# Substitutions in a minibinder against auxin-induced protein PCNT115

The target is auxin-induced protein PCNT115: MENRTLGSLTVSALGLGCMGMSEFYGEGDDRESLATINAFLDAGGSLLDTADMYGPFTNEKLVGKAIAGRRDDVVVATKFGNERREDGSFLRVNGRPEYVRSACDASLQRLGVDHIDLYYQHRVDKTVPIEDTVGAMAELVQSGKVRHLGLSEAAPDTIRRAHAVHPITALQTEYSLWEREPETKVFPVLAELGIGFVPYSPLGRGFLTGQLRSEADFVENDYRRHSPGSKARTSRATSSSWTG

The starting binder is: SDDDEAEKKYQEIMKLINIIEELIMVLAGEMIKRLASGENGGKLNPNEIKFLELLKKHSELKRKVRDSDDDDDEYDKYYKEFEEIAKELAKLMQ

Backbone model:
């Protein structure tokens, strides 16, 4: 599997989004999920993408099980900010510095690791200046708990403000034949600042970065009309389903 | 104050977005399974077409909230639009 860079972070060209592995109704799927993660890593994949809200909490524990004994083979990405109660109910979007610190410590414990390679704010908390949130995230880098910072779903101006506080390594946001706004507003900022781009789609089958195209042919047939965007770049060429 | 009310409305919108995205993940999973099975020759059925329309609406509305100023009246409007999306997605769960 080829490698790519997100800023200064080297990852496999395909990343594995782990969300779907913990959204099942029971625990009977741990073996299947662990087998999927190990097959991905054995095939030369390195980037595992999880979040504290997945499950909640149980997805990070699953990833922790999968990477025990092979931590050095893995680039572990996780996220904070969609705060959940222990009963699974949504509490709030939280970007406050004290929460950033406590959420990171809890993720490290659930993953069973001493550091996170890529730590995302999952959703920007507009009630907190981004500089305060990213300032707290930068302290996690200084302490060695986190290696690289990311943002998810951030606006162009927010990305600039965040990056001025501490280098942002990656932006993860929706990008598909369905949602193309990043091409005009976000990509120029990422190119200017040297920030990596991690696309996701609800239809992406758990693959990240350069992947989404496995089903694009029939969705593109629905879009085939006069849309210039569908003729651009033909991202079909990167389409490769992760088979589970 | 007005700022406190706007923050409260913003967090209510975030709760609703969380609900909507849980519904989206269920429906997307079902759609992917059906398409992978080859049923209906791999063509989208009317419910799946409606699902994709709602997905696009949800993405656009999230971007509007992301880019908006803290305005109580706009948040009330957005909340109602998100509620309609949630209702329509729930109908597709049947």
């Amino acid at each position: 599997m080829e490698n790519r860079t997100l800023g200064s972070l080297t990852v496999s060209a395909l990343g594995l989004g782990c969300m779907g592995m913990s959204e099942f109704y029971g625990e009977g799927d741990d073996r299947e999920s662990l087998a999927t993660i190990n097959a991905f890593l054995d095939a030369g994949g390195s980037l595992l993408d999880t979040a504290d809200m997945y499950g909640p909490f149980t997805n990070e524990k699953l990833v922790g099980k999968a990477i025990a004994g092979r931590r050095d083979d893995v680039v572990v990405a996780t996220k904070f900010g969609n705060e959940r109660r222990e009963d699974g109910s949504f509490l709030r979007v939280n970007g406050r510095p004290e929460y950033v610190r406590s959420a990171c410590d809890a993720s490290l414990q659930r993953l069973g690791v001493d550091h996170i390679d890529l730590y995302y704010q999952h959703r920007v908390d507009k009630t907190v200046p981004i500089e305060d949130t990213v300032g707290a995230m930068a302290e996690l880098v200084q302490s060695g708990k986190v290696r690289h910072l990311g943002l998810s779903e951030a606006a162009p101006d927010t990305i600039r403000r965040a990056h001025a506080v501490h280098p942002i390594t990656a932006l993860q946001t929706e990008y598909s034949l369905w949602e193309r706004e990043p091409e005009t507003k976000v990509f120029p900022v990422l190119a200017e600042l040297g920030i990596g781009f991690v696309p996701y789609s609800p239809l992406g089958r758990g693959f990240l970065t350069g992947q989404l195209r496995s089903e694009a042919d029939f969705v593109e047939n629905d879009y085939r009309r006069h849309s210039p965007g569908s003729k651009a770049r033909t991202s079909r060429a990167t389409s490769s389903s992760w088979t589970g | 104050s007005d700022d406190d009310e706007a923050e409260k409305k913003y967090q209510e919108i975030m709760k609703l977005i969380n609900i909507i995205e849980e519904l989206i993940m269920v429906l997307a999973g079902e759609m992917i399974k059906r398409l992978a099975s080859g049923e209906n020759g791999g063509k989208l059925n009317p419910n799946e077409i409606k699902f994709l329309e709602l997905l696009k609406k949800h993405s656009e509305l999230k971007r509007k909230v992301r880019d908006s100023d803290d305005d109580d009246d706009e948040y009330d409007k957005y909340y109602k639009e998100f509620e309609e999306i949630a209702k329509e997605l729930a109908k597709l769960m049947q």

Every structure and outcome here reflects a computer prediction of the interface, with nothing measured in a laboratory.

## Step 1: Met31 to Phe, Lys56 to Phe

Q: What does adding a phenylalanine to each of the binder's first two helices do?

A: Predicted affinity falls, so the starting design remains the parent. Phe31 keeps methionine's contact with target Leu203, and Phe56 packs on target Trp178, which lysine only grazed. However, binder Ala28 loses target Pro202 and binder Ile32 loses target Leu203, so the rings may disturb nearby packing.

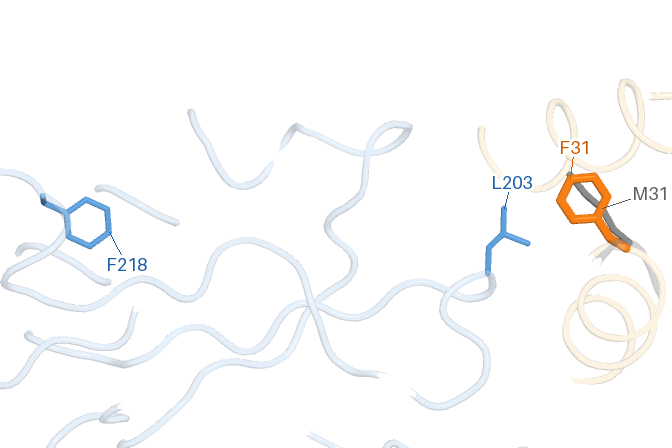
Met31 to Phe, with the old side chain gray, the new one orange, and target Leu203 and Phe218 blue. Throughout, dashed lines are the polar contacts of just the one model drawn; a bond that most other predictions lack is treated as absent in the text.

## Step 2: Tyr10 to Trp, Arg66 to Leu

Q: How do a larger ring in helix 1 and a leucine in helix 2 fare?

A: Predicted affinity rises, and this becomes the parent. Trp10 gives up tyrosine's hydrogen bonds to the target backbone but extends its packing from target Lys126 and Thr127 to Val93 and Asp125. Position 66 leaves target Ala155 to lie against Arg123 and Glu153. Broader packing may explain the gain, though the pose shifts and neither substitution is tested alone.

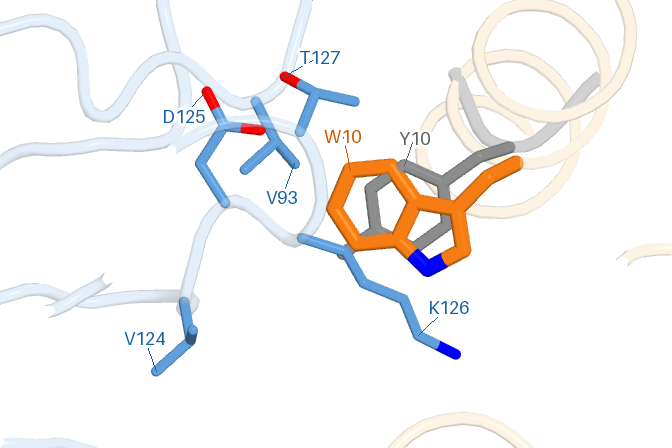
Tyr10 to Trp, with target Val93 and Val124 through Thr127.

## Step 3: Met14 to Phe, Glu21 to Phe

Q: What follows from two more rings along helix 1?

A: Predicted affinity falls sharply, and both are discarded. Phe14 retains methionine's contacts with target Val93 and Arg123, while position 21 moves from brushing target Arg123 to packing on Met19. In the shifted pose, binder Trp10 loses target Val93 and Asp125, which may account for part of the cost.

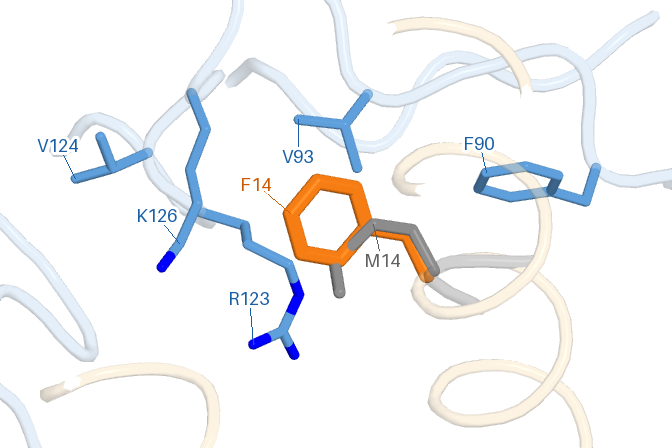
Met14 to Phe, with target Phe90, Val93 and Arg123.

## Step 4: Met25 to Phe, Glu60 to Asp

Q: Do a ring in helix 1 and a shorter acid in helix 2 matter?

A: Predicted affinity holds steady, and the parent stays. Phe25 adds target Gly20 and Phe24 to methionine's contact with Met19. Asp60 approaches target Glu179, whereas glutamate had no lasting partner, so repulsion may offset the extra packing.

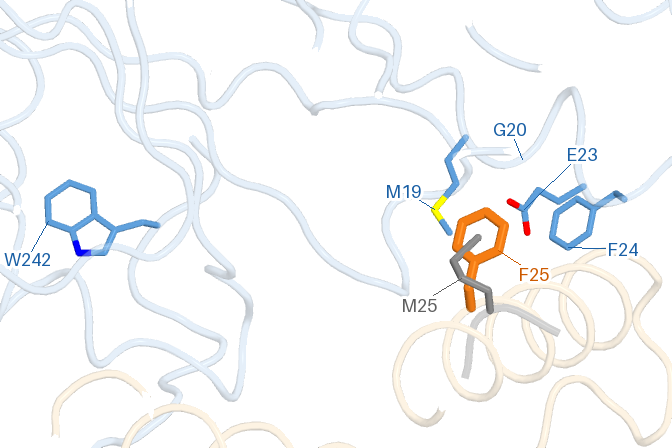
Met25 to Phe, with target Met19, Gly20 and Phe24.

## Step 5: Ser59 to Asn, Leu66 to Ser

Q: How does helix 2 respond to these polar replacements?

A: They bring a fall in predicted affinity and are dropped. Asn59 preserves serine's hydrogen bond to target Glu174. Ser66 loses leucine's packing on target Arg123 and Glu153 and only skims Lys126. That loss is a plausible cause, although the pose also moves and binder Leu55 leaves target Leu203.

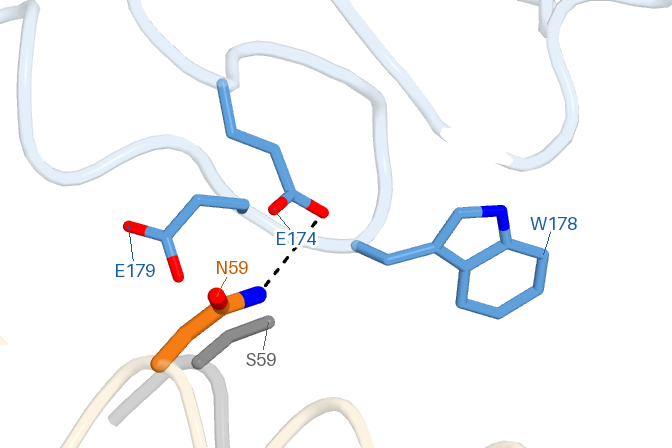
Ser59 to Asn, with target Glu174, Trp178 and Glu179.

## Step 6: Met25 to Pro, Leu55 to Val

Q: What happens with proline in helix 1 and valine in helix 2?

A: Predicted affinity hardly moves, and the parent is kept. Proline usually strains a helix, yet Pro25 still packs on target Met19. As the pose shifts, Val55 keeps target Pro202 and trades Leu203 for Trp178. Binder Phe51 and Leu52 pick up target Leu203, perhaps compensating.

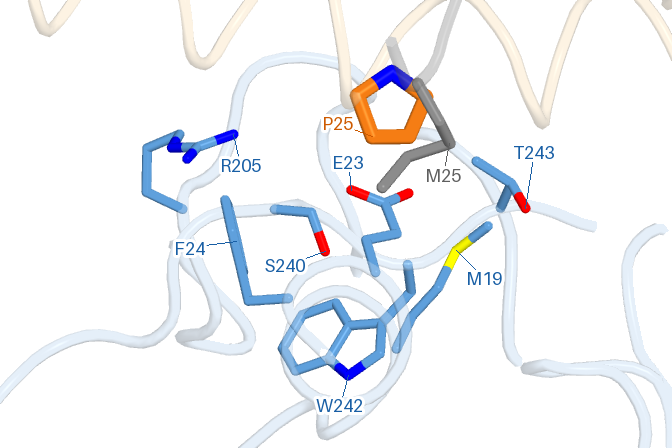
Met25 to Pro, with target Met19, Glu23 and Phe24.

## Step 7: Ile24 to Val, Asp69 to Glu

Q: What comes of trimming a helix 1 side chain and lengthening a loop acid?

A: Predicted affinity stays level, so neither is adopted. Valine reaches target Pro202 as isoleucine did. Position 69 goes from lightly touching target Lys126 to sitting near the like charge of Asp157, with no evident net penalty.

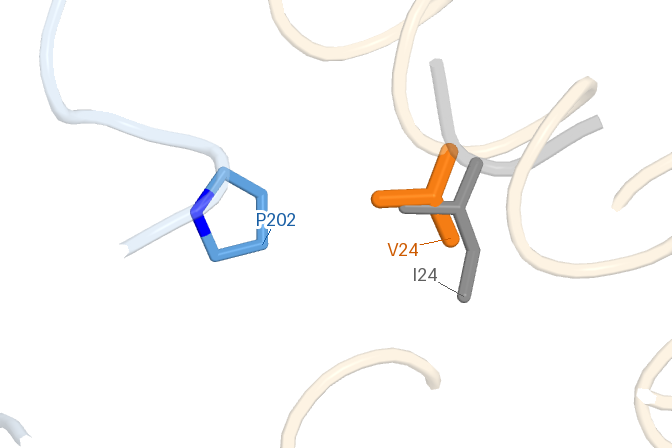
Ile24 to Val, with target Pro202.

## Step 8: Gly29 to Met, Asp67 to Ile

Q: What do nonpolar side chains late in helices 1 and 2 contribute?

A: They leave predicted affinity much the same, and the parent stands. Like glycine, Met29 only grazes target Phe24. Ile67 brushes more of the surface around target Ala155 than aspartate did, without packing firmly, and binder Ile24 loses target Pro202.

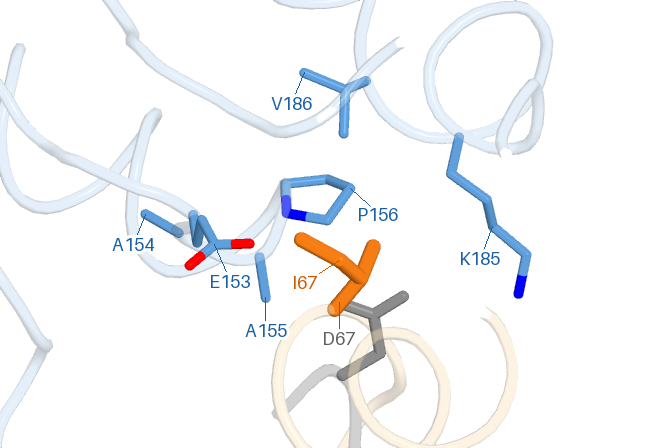
Asp67 to Ile, with target Glu153 through Pro156 and Val186.

## Step 9: Gln11 to Ala, Leu66 to Asn

Q: What if helix 1 loses an amide and helix 2 gains one?

A: Predicted affinity falls steeply, and the pair is rejected. Ala11 loses glutamine's packing on target Val93 and its hydrogen bond to that residue's backbone. Asn66 replaces leucine's packing with hydrogen bonds to target Lys126 and Glu153, each involving a backbone, and the pose shifts. As in step 5, position 66 seems to prefer leucine, but losing Gln11 could matter as much.

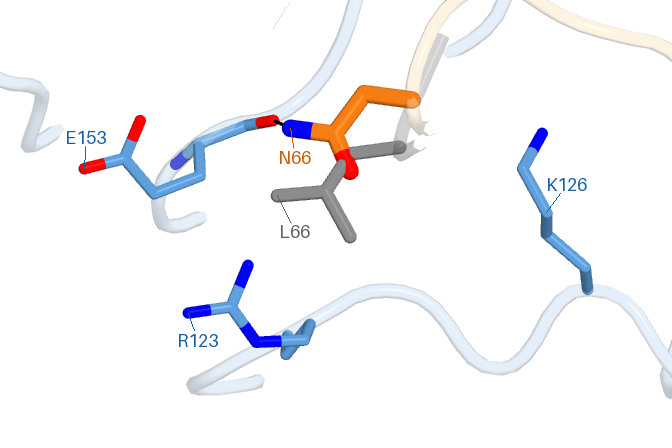
Leu66 to Asn, with the old binder laid onto the new pose beside target Arg123, Lys126 and Glu153.

## Step 10: Glu22 to Gln, Met25 to Pro

Q: How does helix 1 take a neutralized acid alongside a proline?

A: Predicted affinity is essentially unchanged, and the parent remains. Gln22 gives up the salt bridge to target Arg84, Pro25 retains only a faint touch on target Met19, and binder Ile24 loses target Pro202. The contacts do not explain why this costs so little.

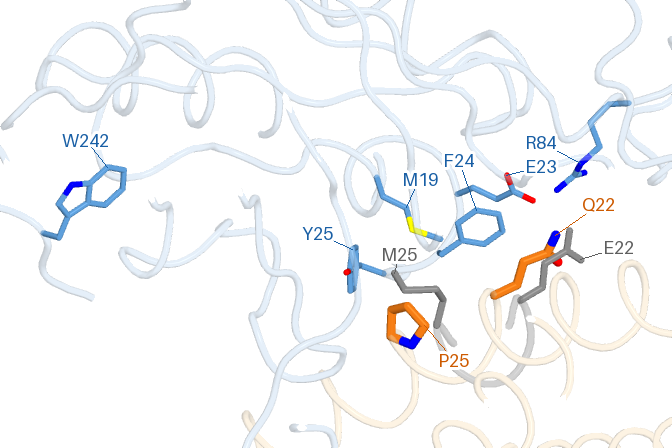
Met25 to Pro and Glu22 to Gln, with target Met19, Tyr25 and Arg84.

## Step 11: Glu7 to Leu, Glu22 to Ile

Q: What if two helix 1 acids become nonpolar?

A: There is no clear change in predicted affinity, so neither carries forward. Leu7 keeps target Thr127 and adds Lys126. In a shifted pose, Ile22 exchanges the salt bridge to target Arg84 for packing on Glu23, Phe24 and Phe90, possibly an even trade.

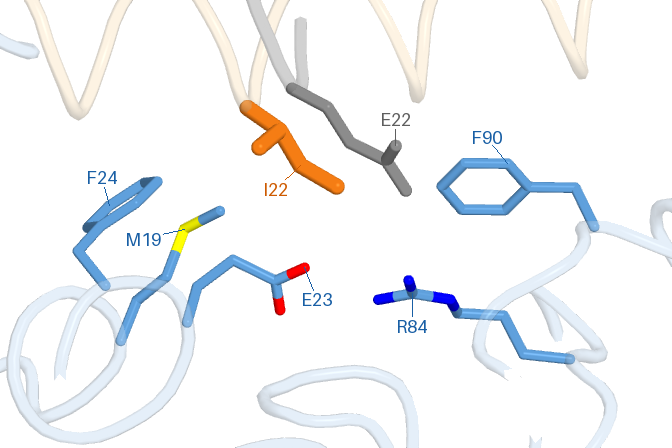
Glu22 to Ile, with target Glu23, Phe24, Arg84 and Phe90.

## Step 12: Asn18 to Phe, Glu22 to Met

Q: How do two nonpolar residues a turn apart in helix 1 perform?

A: Predicted affinity rises, making this the new parent. Phe18 replaces asparagine's hydrogen bond to target Arg84 with packing, keeps Phe90 and adds Met53. Met22 drops the salt bridge to target Arg84 and rests on Met19 and Glu23. The target's methionines and aromatic ring plausibly favor nonpolar partners here, though neither substitution can be credited alone.

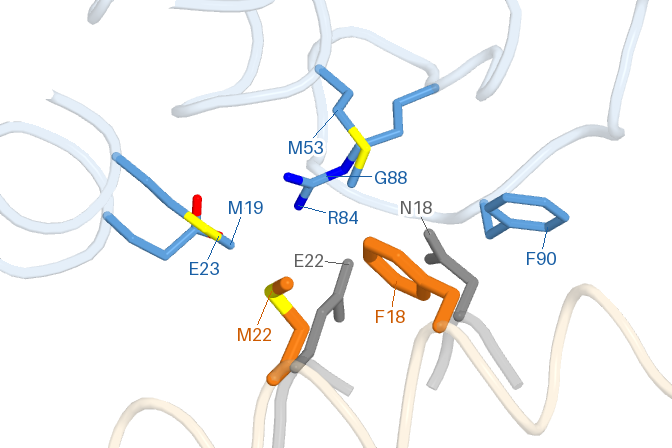
Asn18 to Phe and Glu22 to Met, with target Met19, Glu23, Met53, Arg84 and Phe90.

## Step 13: Gly29 to Asp, Ile32 to Tyr

Q: What do an acid and a tyrosine do late in helix 1?

A: Predicted affinity stays about level, and the parent is retained. Position 29 still lacks a stable partner. Tyr32 keeps isoleucine's packing on target Leu203 and Arg205 and hydrogen-bonds to the Leu203 backbone, but binder Met31 loses that leucine, perhaps cancelling any benefit.

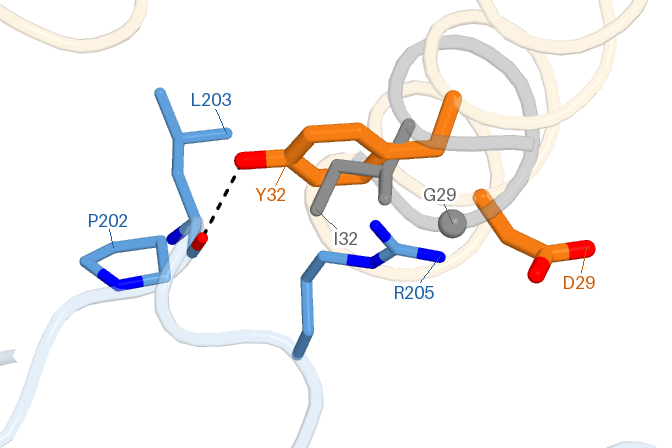
Ile32 to Tyr and Gly29 to Asp, with target Pro202, Leu203 and Arg205.

## Step 14: Gly29 to Asp, Asp67 to Tyr

Q: What if the same acid accompanies a tyrosine in helix 2?

A: The pair makes little difference to predicted affinity and is set aside. Asp29 just brushes target Tyr25. Tyr67 removes a like charge near target Glu181 and packs on Ala154, Ala155, Pro156 and Val186. Meanwhile, binder Arg63 swaps its bonds to target Glu153 and Thr173 for a salt bridge to Glu179, which may offset those gains.

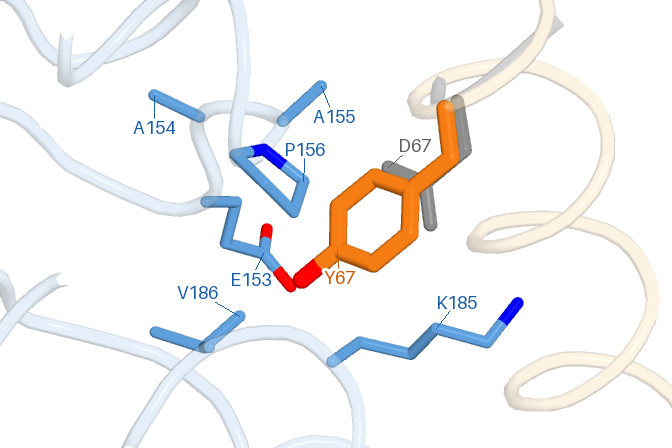
Asp67 to Tyr, with target Ala154, Ala155, Pro156 and Val186.

## Step 15: Ile32 to Tyr, Asp67 to Tyr

Q: How do the two tyrosines behave together?

A: Predicted affinity again holds, as does the parent. Tyr32 adds its hydrogen bond to the backbone of target Leu203, and Tyr67 packs on target Ala155 and Val186. The accompanying losses at binder Met31 and Arg63 recur, suggesting that contacts are merely being exchanged.

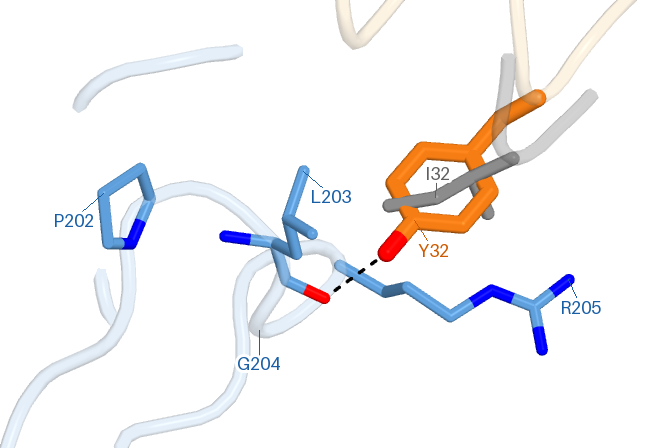
Ile32 to Tyr, with target Pro202 through Arg205.

## Step 16: Ile32 to Tyr, Lys33 to Arg

Q: Does an arginine beside the helix 1 tyrosine change anything?

A: Predicted affinity is little altered, and neither is kept. Tyr32 hydrogen-bonds to the target backbone from Pro202 to Gly204 and packs on Leu203 and Phe207, losing isoleucine's contact with Arg205. Arg33, like lysine, finds no consistent partner. Binder Met14 loses target Phe90, possibly balancing the new bonds.

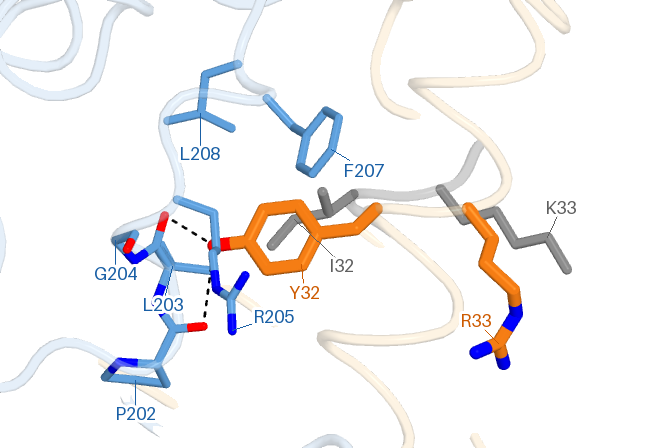
Ile32 to Tyr and Lys33 to Arg, with target Pro202 through Arg205 and Phe207.

## Step 17: Met25 to Pro, Asp67 to Tyr

Q: What results from pairing the helix 1 proline with the helix 2 tyrosine?

A: Predicted affinity remains close to that of the parent, which stays. Pro25 loses methionine's packing on target Met19, Glu23 and Phe24. Tyr67 gains target Ala155 and Val186, while binder Arg63 again switches partners. Gains and losses may roughly cancel.

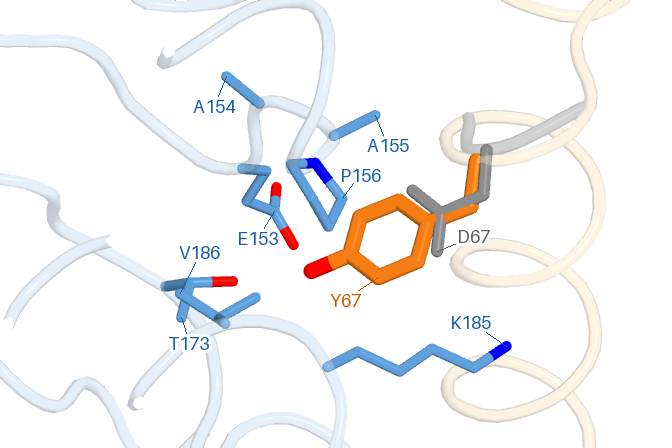
Asp67 to Tyr, with target Ala155, Thr173 and Val186.

## The resulting design

The best design overall comes from step 12 and has higher predicted affinity than the start. It carries Tyr10 to Trp, Asn18 to Phe, Glu22 to Met and Arg66 to Leu, and its interface is modelled with confidence.

Its sequence is: SDDDEAEKKWQEIMKLIFIIEMLIMVLAGEMIKRLASGENGGKLNPNEIKFLELLKKHSELKRKVLDSDDDDDEYDKYYKEFEEIAKELAKLMQ

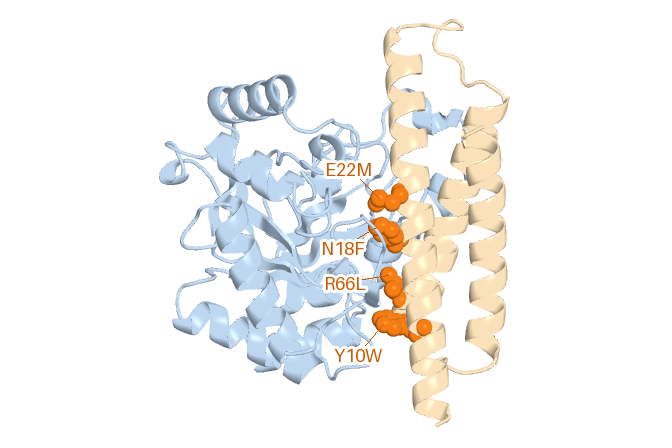
The whole final complex, with the target pale blue, the binder pale orange and side chains that differ from the start as orange spheres.

## What this target wants from a binder

The predictions favor sizeable nonpolar side chains at four binder positions: Trp10 against target Val93 and Asp125 through Thr127, Phe18 against target Met53, Arg84 and Phe90, Met22 against target Met19 and Glu23, and Leu66 against target Arg123 and Glu153. These arrive in pairs, so their individual shares are uncertain. The favored design also retains polar links, from binder Gln11 to the backbone of target Val93, and from binder Ser59, Lys62 and Arg63 to the acidic patch formed by target Glu153 and Glu174.

The predictions disfavor small polar residues at binder position 66, especially alongside the loss of Gln11, and paired phenylalanines at 14 and 21 or at 31 and 56. The substitutions tried at binder positions 24, 25, 29, 32 and 67 leave predicted affinity about level. Added bulk appears best avoided where it displaces packing that the binder already has.